A binder for this site has to cover exposed hydrophobic side chains while satisfying the polar groups among them, since burying a hydrogen-bonding group without a partner costs energy. The site is a mostly helical surface of a carrier domain-containing protein from Pseudonocardiaceae, and the sequence shown may be a single domain of it. All structures and effects on binding described here are computed, not measured.

Target: MTETGTNSGADVGETVTLIWREVLAVPVDENSDFFESGGHSVAVLQIINRIQECYGTELSVRDVFENSVLGDFIGVVRTRVNG

Starting binder: QDFEYEVIVKILESLSPEDLEAFKEFVEKEVRELEEELENGEDDSEDEEALLRLLKFILKKIDELLKKRKKEQ

Folding the sequences together gives this model.
């Protein structure tokens, strides 16, 4: 169980998914595309901000544009958090 | 929304000139689409007008940042 407190980044996928659900206000899963799910430019900035608050890692708008499917975006974030 | 303005500026200041240009093009397209919706028809939507104001603020800030970087060339 356990929410073990993502202090080592172990739950990056779950955290990013929750952030997308909160910002977009719709259900999403690993195959969902950010822009097809209703994402717009302000939402891009909100996503970047929330992830930077959680992990302190820097992201760019291009990271969202080039990896707009949630599963792909999680991979990018996971690499930045672990690297 | 108060959070959005400060956060918007912080994030925009961190972007490279290339990323600022790419984001500007994306936002300009959204502004055109939203302005057309508001003019053609409609709207009464306060949420859409608030979004348009945020998008225009973003464009203004991007232009300021790109202009500042040109002065440093």
């Amino acid at each position: 169980m356990t929410e073990t407190g993502t202090n080592s980044g172990a739950d990056v996928g779950e955290t990013v998914t929750l952030i997308w659900r909160e910002v977009l206000a719709v259900p999403v899963d690993e195959n969902s595309d950010f822009f097809e799910s209703g994402g717009h430019s302000v939402a891009v900035l909100q996503i970047i901000n929330r992830i930077q608050e959680c992990y302190g890692t820097e992201l760019s708008v291009r990271d969202v544009f080039e990896n707009s499917v949630l599963g792909d975006f999680i991979g990018v974030v996971r690499t930045r958090v672990n690297g | 929304q108060d959070f959005e303005y400060e956060v918007i500026v912080k994030i925009l200041e961190s972007l490279s000139p290339e990323d600022l240009e790419a984001f500007k093009e994306f936002v300009e397209k959204e502004v055109r689409e939203l302005e057309e919706e508001l003019e053609n028809g409609e709207d009464d939507s306060e949420d859409e007008e608030a979004l348009l104001r945020l998008l225009k603020f973003i464009l203004k800030k991007i232009d300021e940042l790109l202009k500042k970087r040109k002065k440093e060339q």

The binder has 73 residues in three helices. Helix 1 lies against target L45, Q46 and N49, and the following loop places L15 on target S60 and V61. Helix 2 runs from D19, paired with target R62, through F23 and F26, both on target F65, to E30 at target H40 and S41. Helix 3 meets target H40 and V42. Each mutant is made from, and compared with, the best design so far, called the incumbent. Swaps always refer to the binder.

## Mutant 1: I8L/F26L

I8L/F26L ranks lower than the starting design. Position 8 touches target L45 with either side chain. In helix 2, L26 still meets target S41 and F65 but no longer reaches F35. Losing the ring's reach is a plausible cost, although the two swaps are not separated.

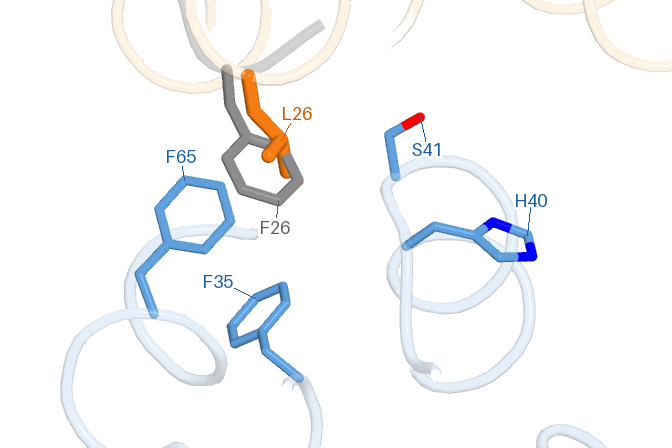
F26L beside target F35, H40, S41 and F65, with the old side chain gray, the new one orange and target residues blue. Only one of the repeated predictions is pictured each time, with dashes for its possible hydrogen bonds; the text goes by what most predictions agree on, which may be fewer bonds.

## Mutant 2: I11V/E18S

I11V/E18S ranks higher and becomes the incumbent. Though smaller, V11 keeps target L45 and N49 and adds I48. In helix 2, S18 hydrogen-bonds to target R62, which E18 only grazed. Binder K10 also gains a hydrogen bond to target N49, while binder L12 and I58 settle on target L45. This suggests a closer overall fit, to which either swap may contribute.

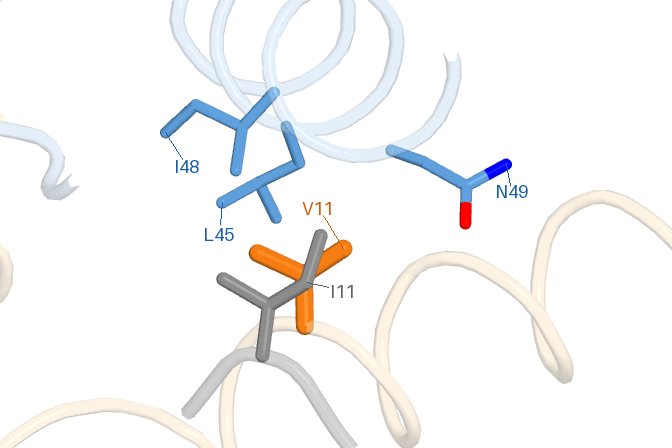
I11V with target L45, I48 and N49.

## Mutant 3: F26L/E30D

F26L/E30D is predicted to destabilize the complex. This time L26 retains all the ring's partners. D30 still hydrogen-bonds to the backbone and side chain of target S41, but lacks glutamate's packing against H40 and S41. Binder L51 and I58 also leave target H40 and L45, respectively. A shorter acid may preserve the hydrogen bonds at the expense of the surrounding fit.

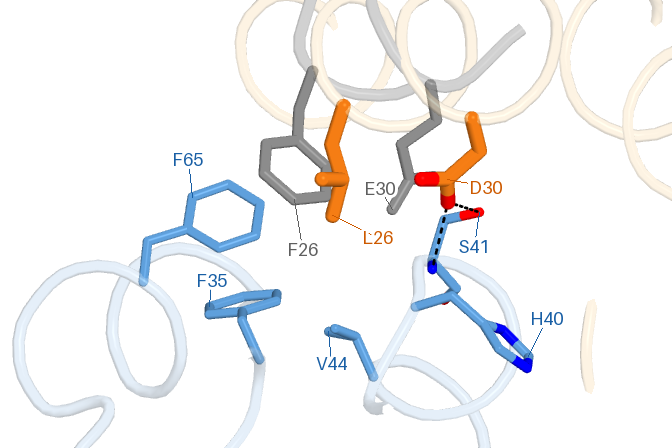
F26L/E30D with target F35, H40, S41, V44 and F65.

## Mutant 4: D19E/F23W/L55E

D19E/F23W/L55E ranks far lower. E19 keeps the salt bridge to target R62 but loses its packing there and its hydrogen bond to S60, and binder S18 also releases that arginine. W23 adds target V44, and E55 in helix 3 hydrogen-bonds to target S41. New contacts need not pay for themselves: the larger ring may crowd the interface, and partly burying a carboxylate is expensive.

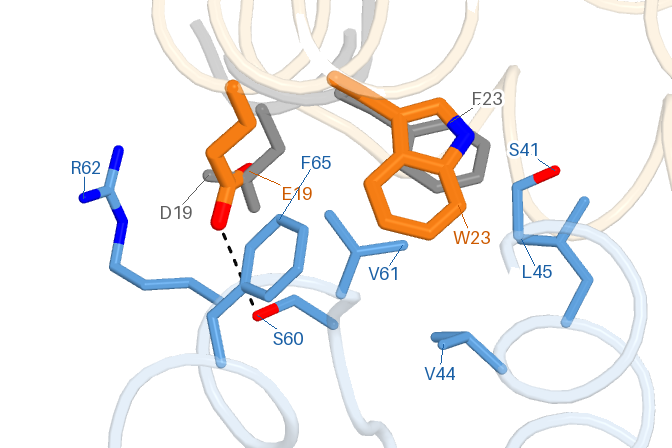
D19E/F23W with target S41, V44, L45, S60, V61, R62 and F65.

## Mutant 5: L12I/E30L

With L12I/E30L, the design ranks far lower. No reliable bound structure emerges, so only the old contacts can guide us. L12 rested on target L45, and E30 accepted hydrogen bonds from target S41. A leucine side chain cannot make those bonds, a likely liability.

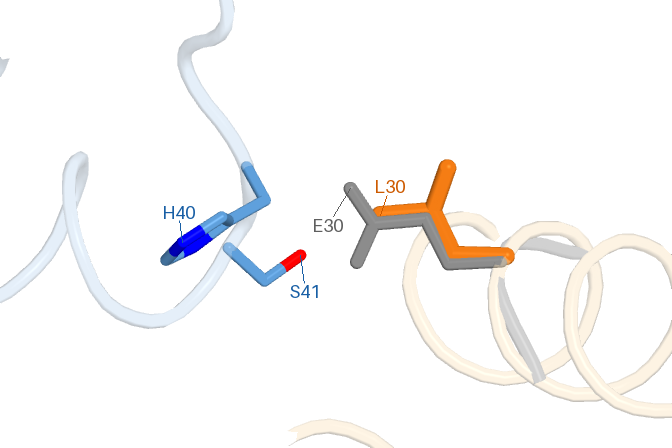
E30L superimposed on the incumbent's pose, near target H40 and S41.

## Mutant 6: L12K/E30R

L12K/E30R also ranks far below the incumbent, and its placement is again uncertain. Lysine puts a charge where leucine met target L45, while arginine offers hydrogen-bond donors where target S41 had an acceptor. Either mismatch could be responsible.

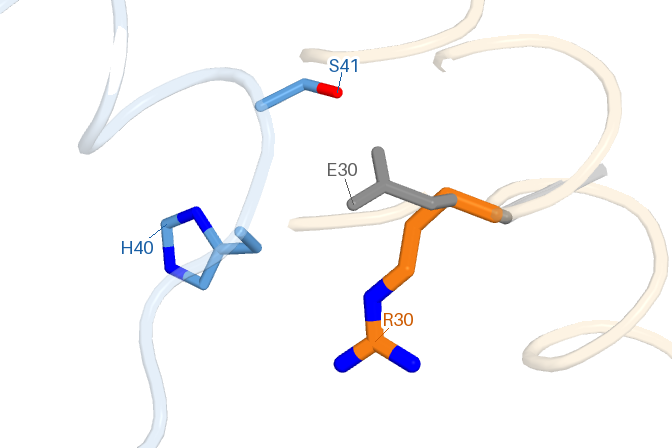
E30R overlaid on the incumbent's pose, beside target H40 and S41.

## Mutant 7: L12P/L51Y

L12P/L51Y is predicted to destabilize the complex greatly. Y51 in helix 3 keeps target H40 and adds V42, but P12 hardly reaches target L45. Binder V7 and I8 lose target N49 and L45, respectively, and the bond from binder K10 to that asparagine becomes a backbone one. Proline lacks the amide hydrogen a helix uses, so distortion of helix 1 is a reasonable inference.

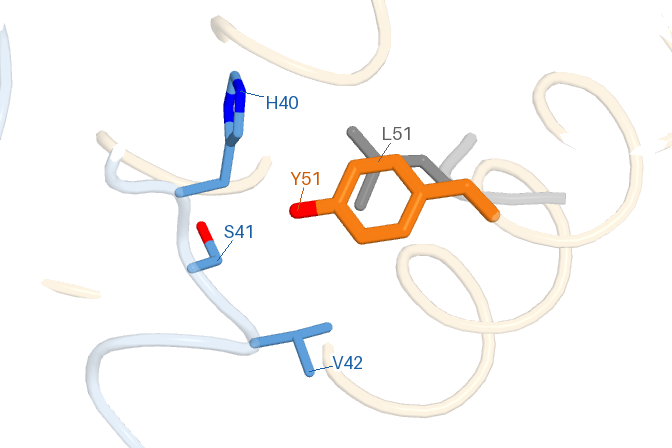
L51Y with target H40, S41 and V42.

## Mutant 8: A22F/D43H

A22F/D43H is predicted to stabilize the complex, and both swaps carry forward. In helix 2, A22 only brushed target R62, whereas F22 lies against V61, R62 and F65. An aromatic ring suits these two hydrophobic residues and can also lie along an arginine. Loop position 43 makes no lasting target contact before or after, so the ring is the likelier cause, though it is not tested alone.

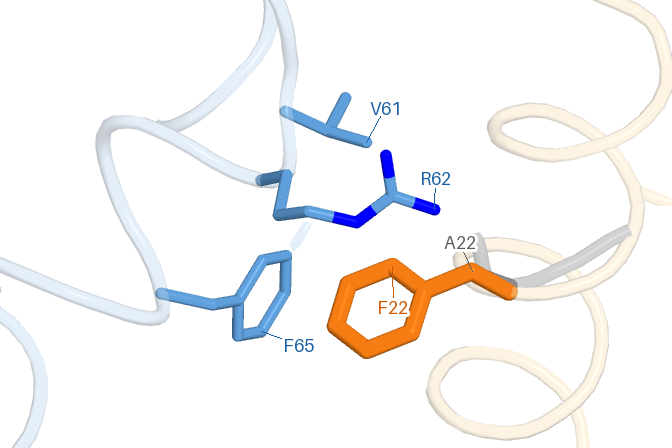
A22F with target V61, R62 and F65.

## Mutant 9: E13S/E39A

E13S/E39A ranks about level with the incumbent, which stays. Neither position, in helices 1 and 2 respectively, engages the target with either side chain. Removing these two charges appears to matter little.

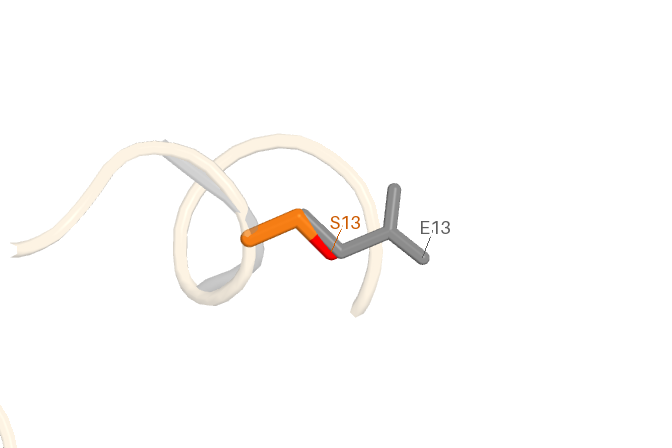
E13S, with no target residue near enough to draw.

## Mutant 10: K10G/F22V

K10G/F22V ranks lower. G10 gives up the hydrogen bond to target N49, and glycine generally weakens helices. V22 touches target F65 but falls short of V61 and R62. Binder F23 and E30 pick up target V44 and H40, respectively, apparently without making up the difference.

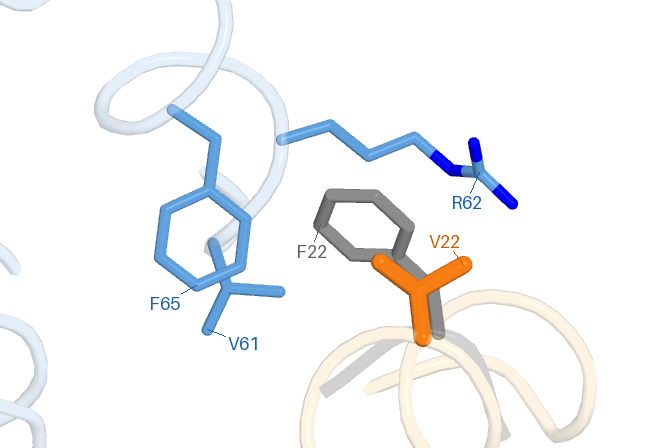
F22V with target V61, R62 and F65.

## Mutant 11: L15A/F23L/E30D

A large destabilization is predicted for L15A/F23L/E30D. All three side chains shrink. A15 leaves target S60 and V61, L23 keeps target L45 and V61 but loses S41 and F65, and D30 holds target S41 by hydrogen bonds alone. Binder D19 also loses its bond to target S60. Although binder V27 now reaches target S41, coverage seems too thin.

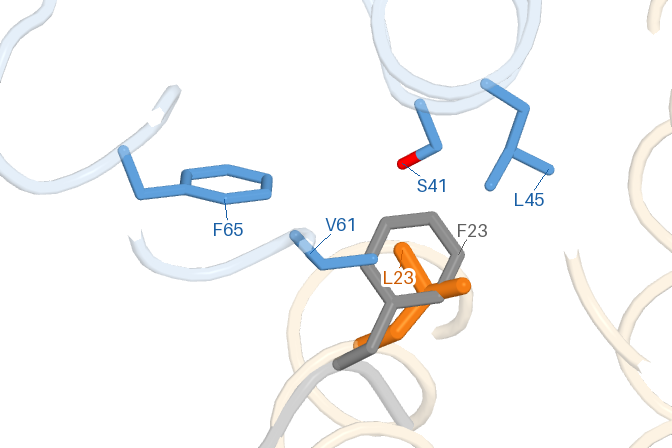
F23L with target S41, L45, V61 and F65.

## Mutant 12: V11N/F22D

V11N/F22D ranks far lower. N11 loses target I48 and sets a polar amide against L45. D22 trades the ring's broad packing for a salt bridge to target R62, while the hydrogen bonds from binder K10 and D19 disappear. An added charge pair seems poor compensation for putting polar groups over hydrophobic surface.

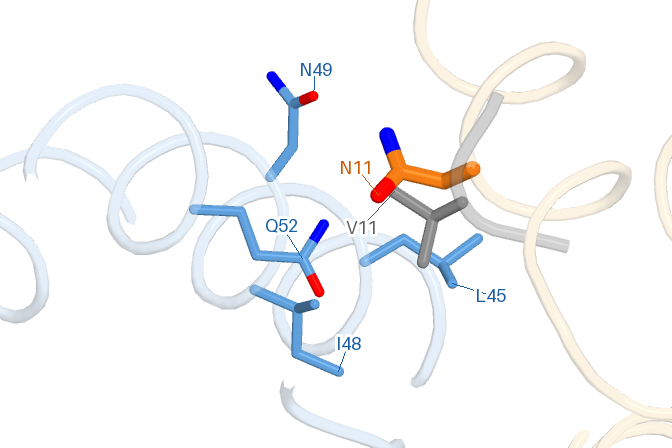
V11N with target L45, I48, N49 and Q52.

## Mutant 13: K10R/S14T/E30M

K10R/S14T/E30M is predicted to be strongly destabilizing. R10 exchanges the hydrogen bond to target N49 for a salt bridge to E53, and T14, like serine, only skims target Q52. M30 rests on target H40 and S41 but makes neither of glutamate's hydrogen bonds. Together with the earlier swaps here, this suggests that position 30 needs both reach and a good acceptor.

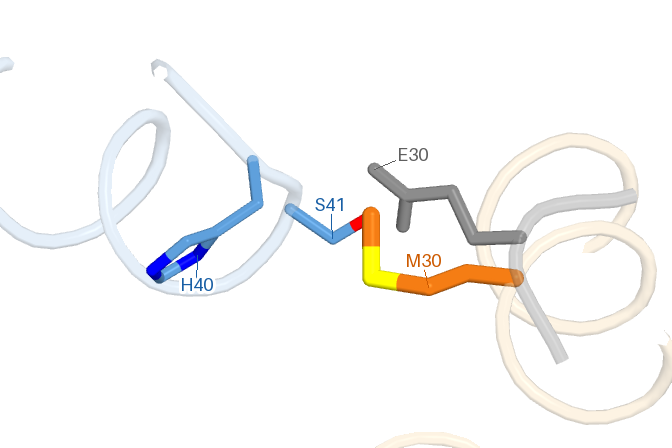
E30M with target H40 and S41.

## Mutant 14: E42G/L55M/K71A

E42G/L55M/K71A ranks higher and replaces the incumbent. L55 made only glancing contact with target S41 and V42, whereas the flexible M55 lies against target H40. Binder F23, F26 and E30 gain target V44, S41 and H40, respectively. Methionine may complete this edge of the interface. Positions 42 and 71 have no persistent target contact, but indirect effects from them cannot be excluded.

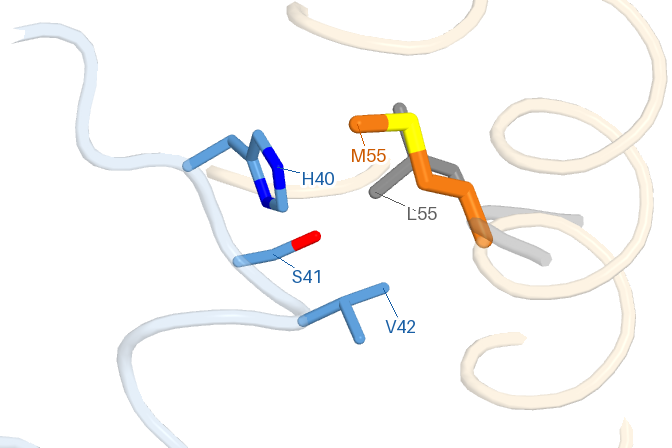
L55M with target H40, S41 and V42.

## Mutant 15: V11F/E30T

V11F/E30T ranks far lower, and yields no dependable model of the complex. Phenylalanine may be too large for the space valine fills among target L45, I48 and N49. Threonine is shorter than glutamate and uncharged, so it may fail to hold target S41.

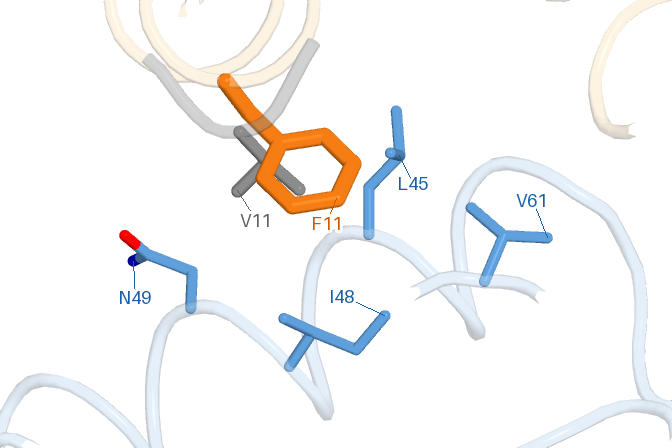
V11F placed on the incumbent's pose, with target L45, I48, N49 and V61.

## Mutant 16: K10R/F22W

For K10R/F22W, the prediction is a less stable complex. R10 keeps the hydrogen bond to target N49, and W22 keeps target V61, R62 and F65. Only the contact between binder F23 and target V44 disappears, so the contacts offer little explanation.

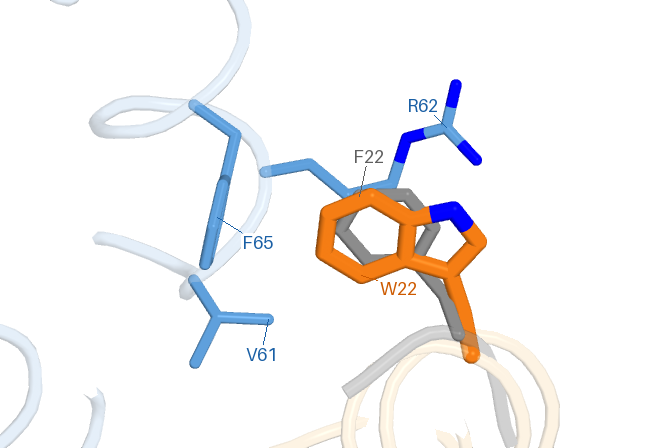
F22W with target V61, R62 and F65.

## Mutant 17: L15F/K29R/I58S

L15F/K29R/I58S leaves the ranking essentially unchanged and is not kept. F15 retains target V61 and trades S60 for L45 and I48. In helix 3, S58 gives up most of isoleucine's contact with target V42 and L45, while position 29 stays out of the interface. A hydrophobic gain in one place may offset a loss in another.

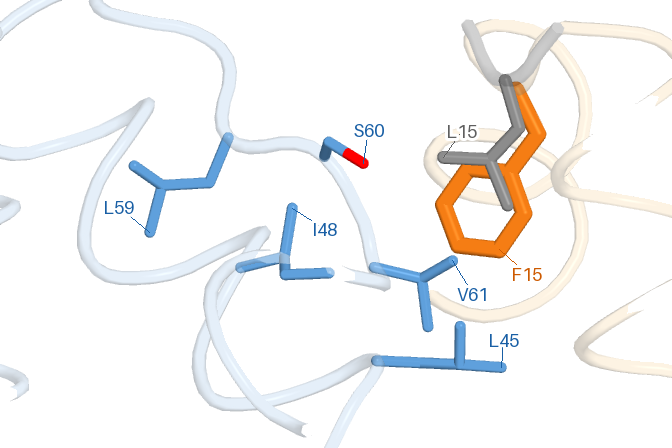
L15F with target L45, I48, L59, S60 and V61.

## Mutant 18: E4M/L51M

E4M/L51M ranks about the same, so the incumbent stands. In helix 1, M4 lies on target V42 and Q46, where glutamate scarcely reached Q46. M51 matches leucine's contacts with target H40 and V42. The extra packing brings no evident predicted benefit.

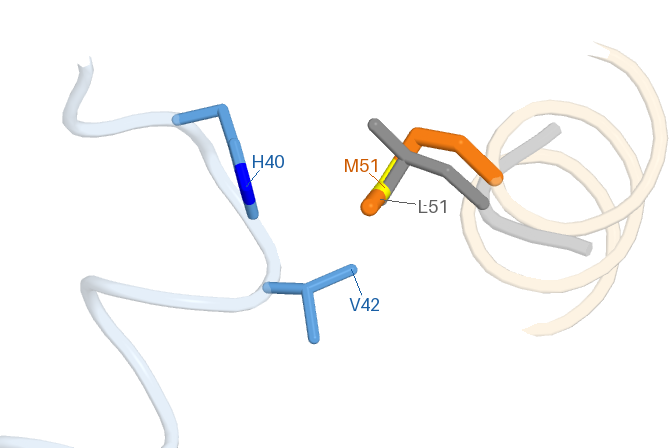
L51M with target H40 and V42.

## Mutant 19: E4D/F22A

E4D/F22A ranks lower. D4 gains a hydrogen bond to target Q46, but A22 abandons target V61 and F65 and only grazes R62. Since binder H43 is still present, this reversal supports the inference that the ring mattered in mutant 8.

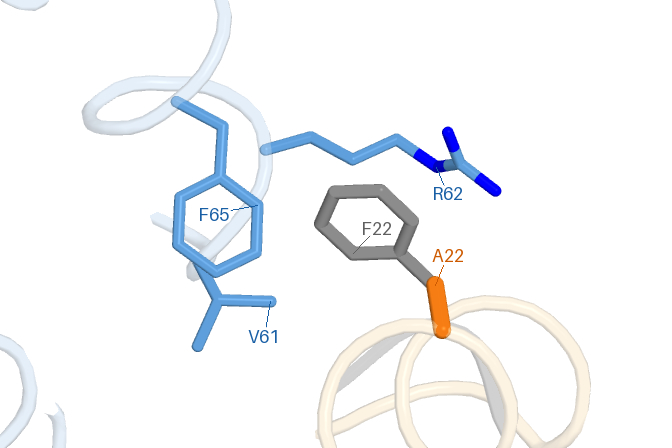
F22A with target V61, R62 and F65.

## The resulting design

The best design is mutant 14, which carries I11V/E18S/A22F/E42G/D43H/L55M/K71A. It ranks far higher than the start, and its interface is modelled with confidence.

Final binder: QDFEYEVIVKVLESLSPSDLEFFKEFVEKEVRELEEELENGGHDSEDEEALLRLMKFILKKIDELLKKRKAEQ

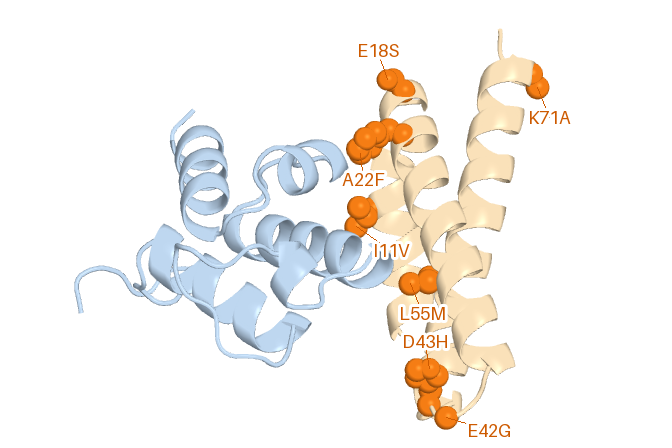
The whole final complex, with the target pale blue, the binder pale orange and side chains that differ from the start as orange spheres.

## What this target wants

The predictions favor a hydrophobic center bordered by well-placed polar groups, although every mutant combines swaps and single-position preferences remain inferences. On helix 2, they favor phenylalanine at 22, 23 and 26, together covering target F35, V44, L45, V61, R62 and F65. Target L45 and I48 suit a compact valine at binder position 11, with binder I8 and L12 alongside. Position 15 appears to need a substantial hydrophobic side chain against target V61. On helix 3, nonpolar residues at 51, 54, 55 and 58 cover target H40 and V42, with methionine at 55 in the best design.

Among polar residues, the clearest preference is glutamate at 30, which hydrogen-bonds to target S41 while lying against H40. Every mutant that replaces it ranks lower, even with aspartate. At the other end of helix 2, the favored arrangement has S18 and D19 engaging target R62, with D19 also bonding to target S60. Binder K10 supplies a partner for target N49.

The predictions argue against proline within helix 1, polar or bulky residues at 11, and small or charged residues at 22. They also disfavor the mutants that shrink F23 or F26 to leucine or enlarge F22 or F23 to tryptophan. Finally, avoid buying a new salt bridge or hydrogen bond at the price of well-fitted hydrophobic packing.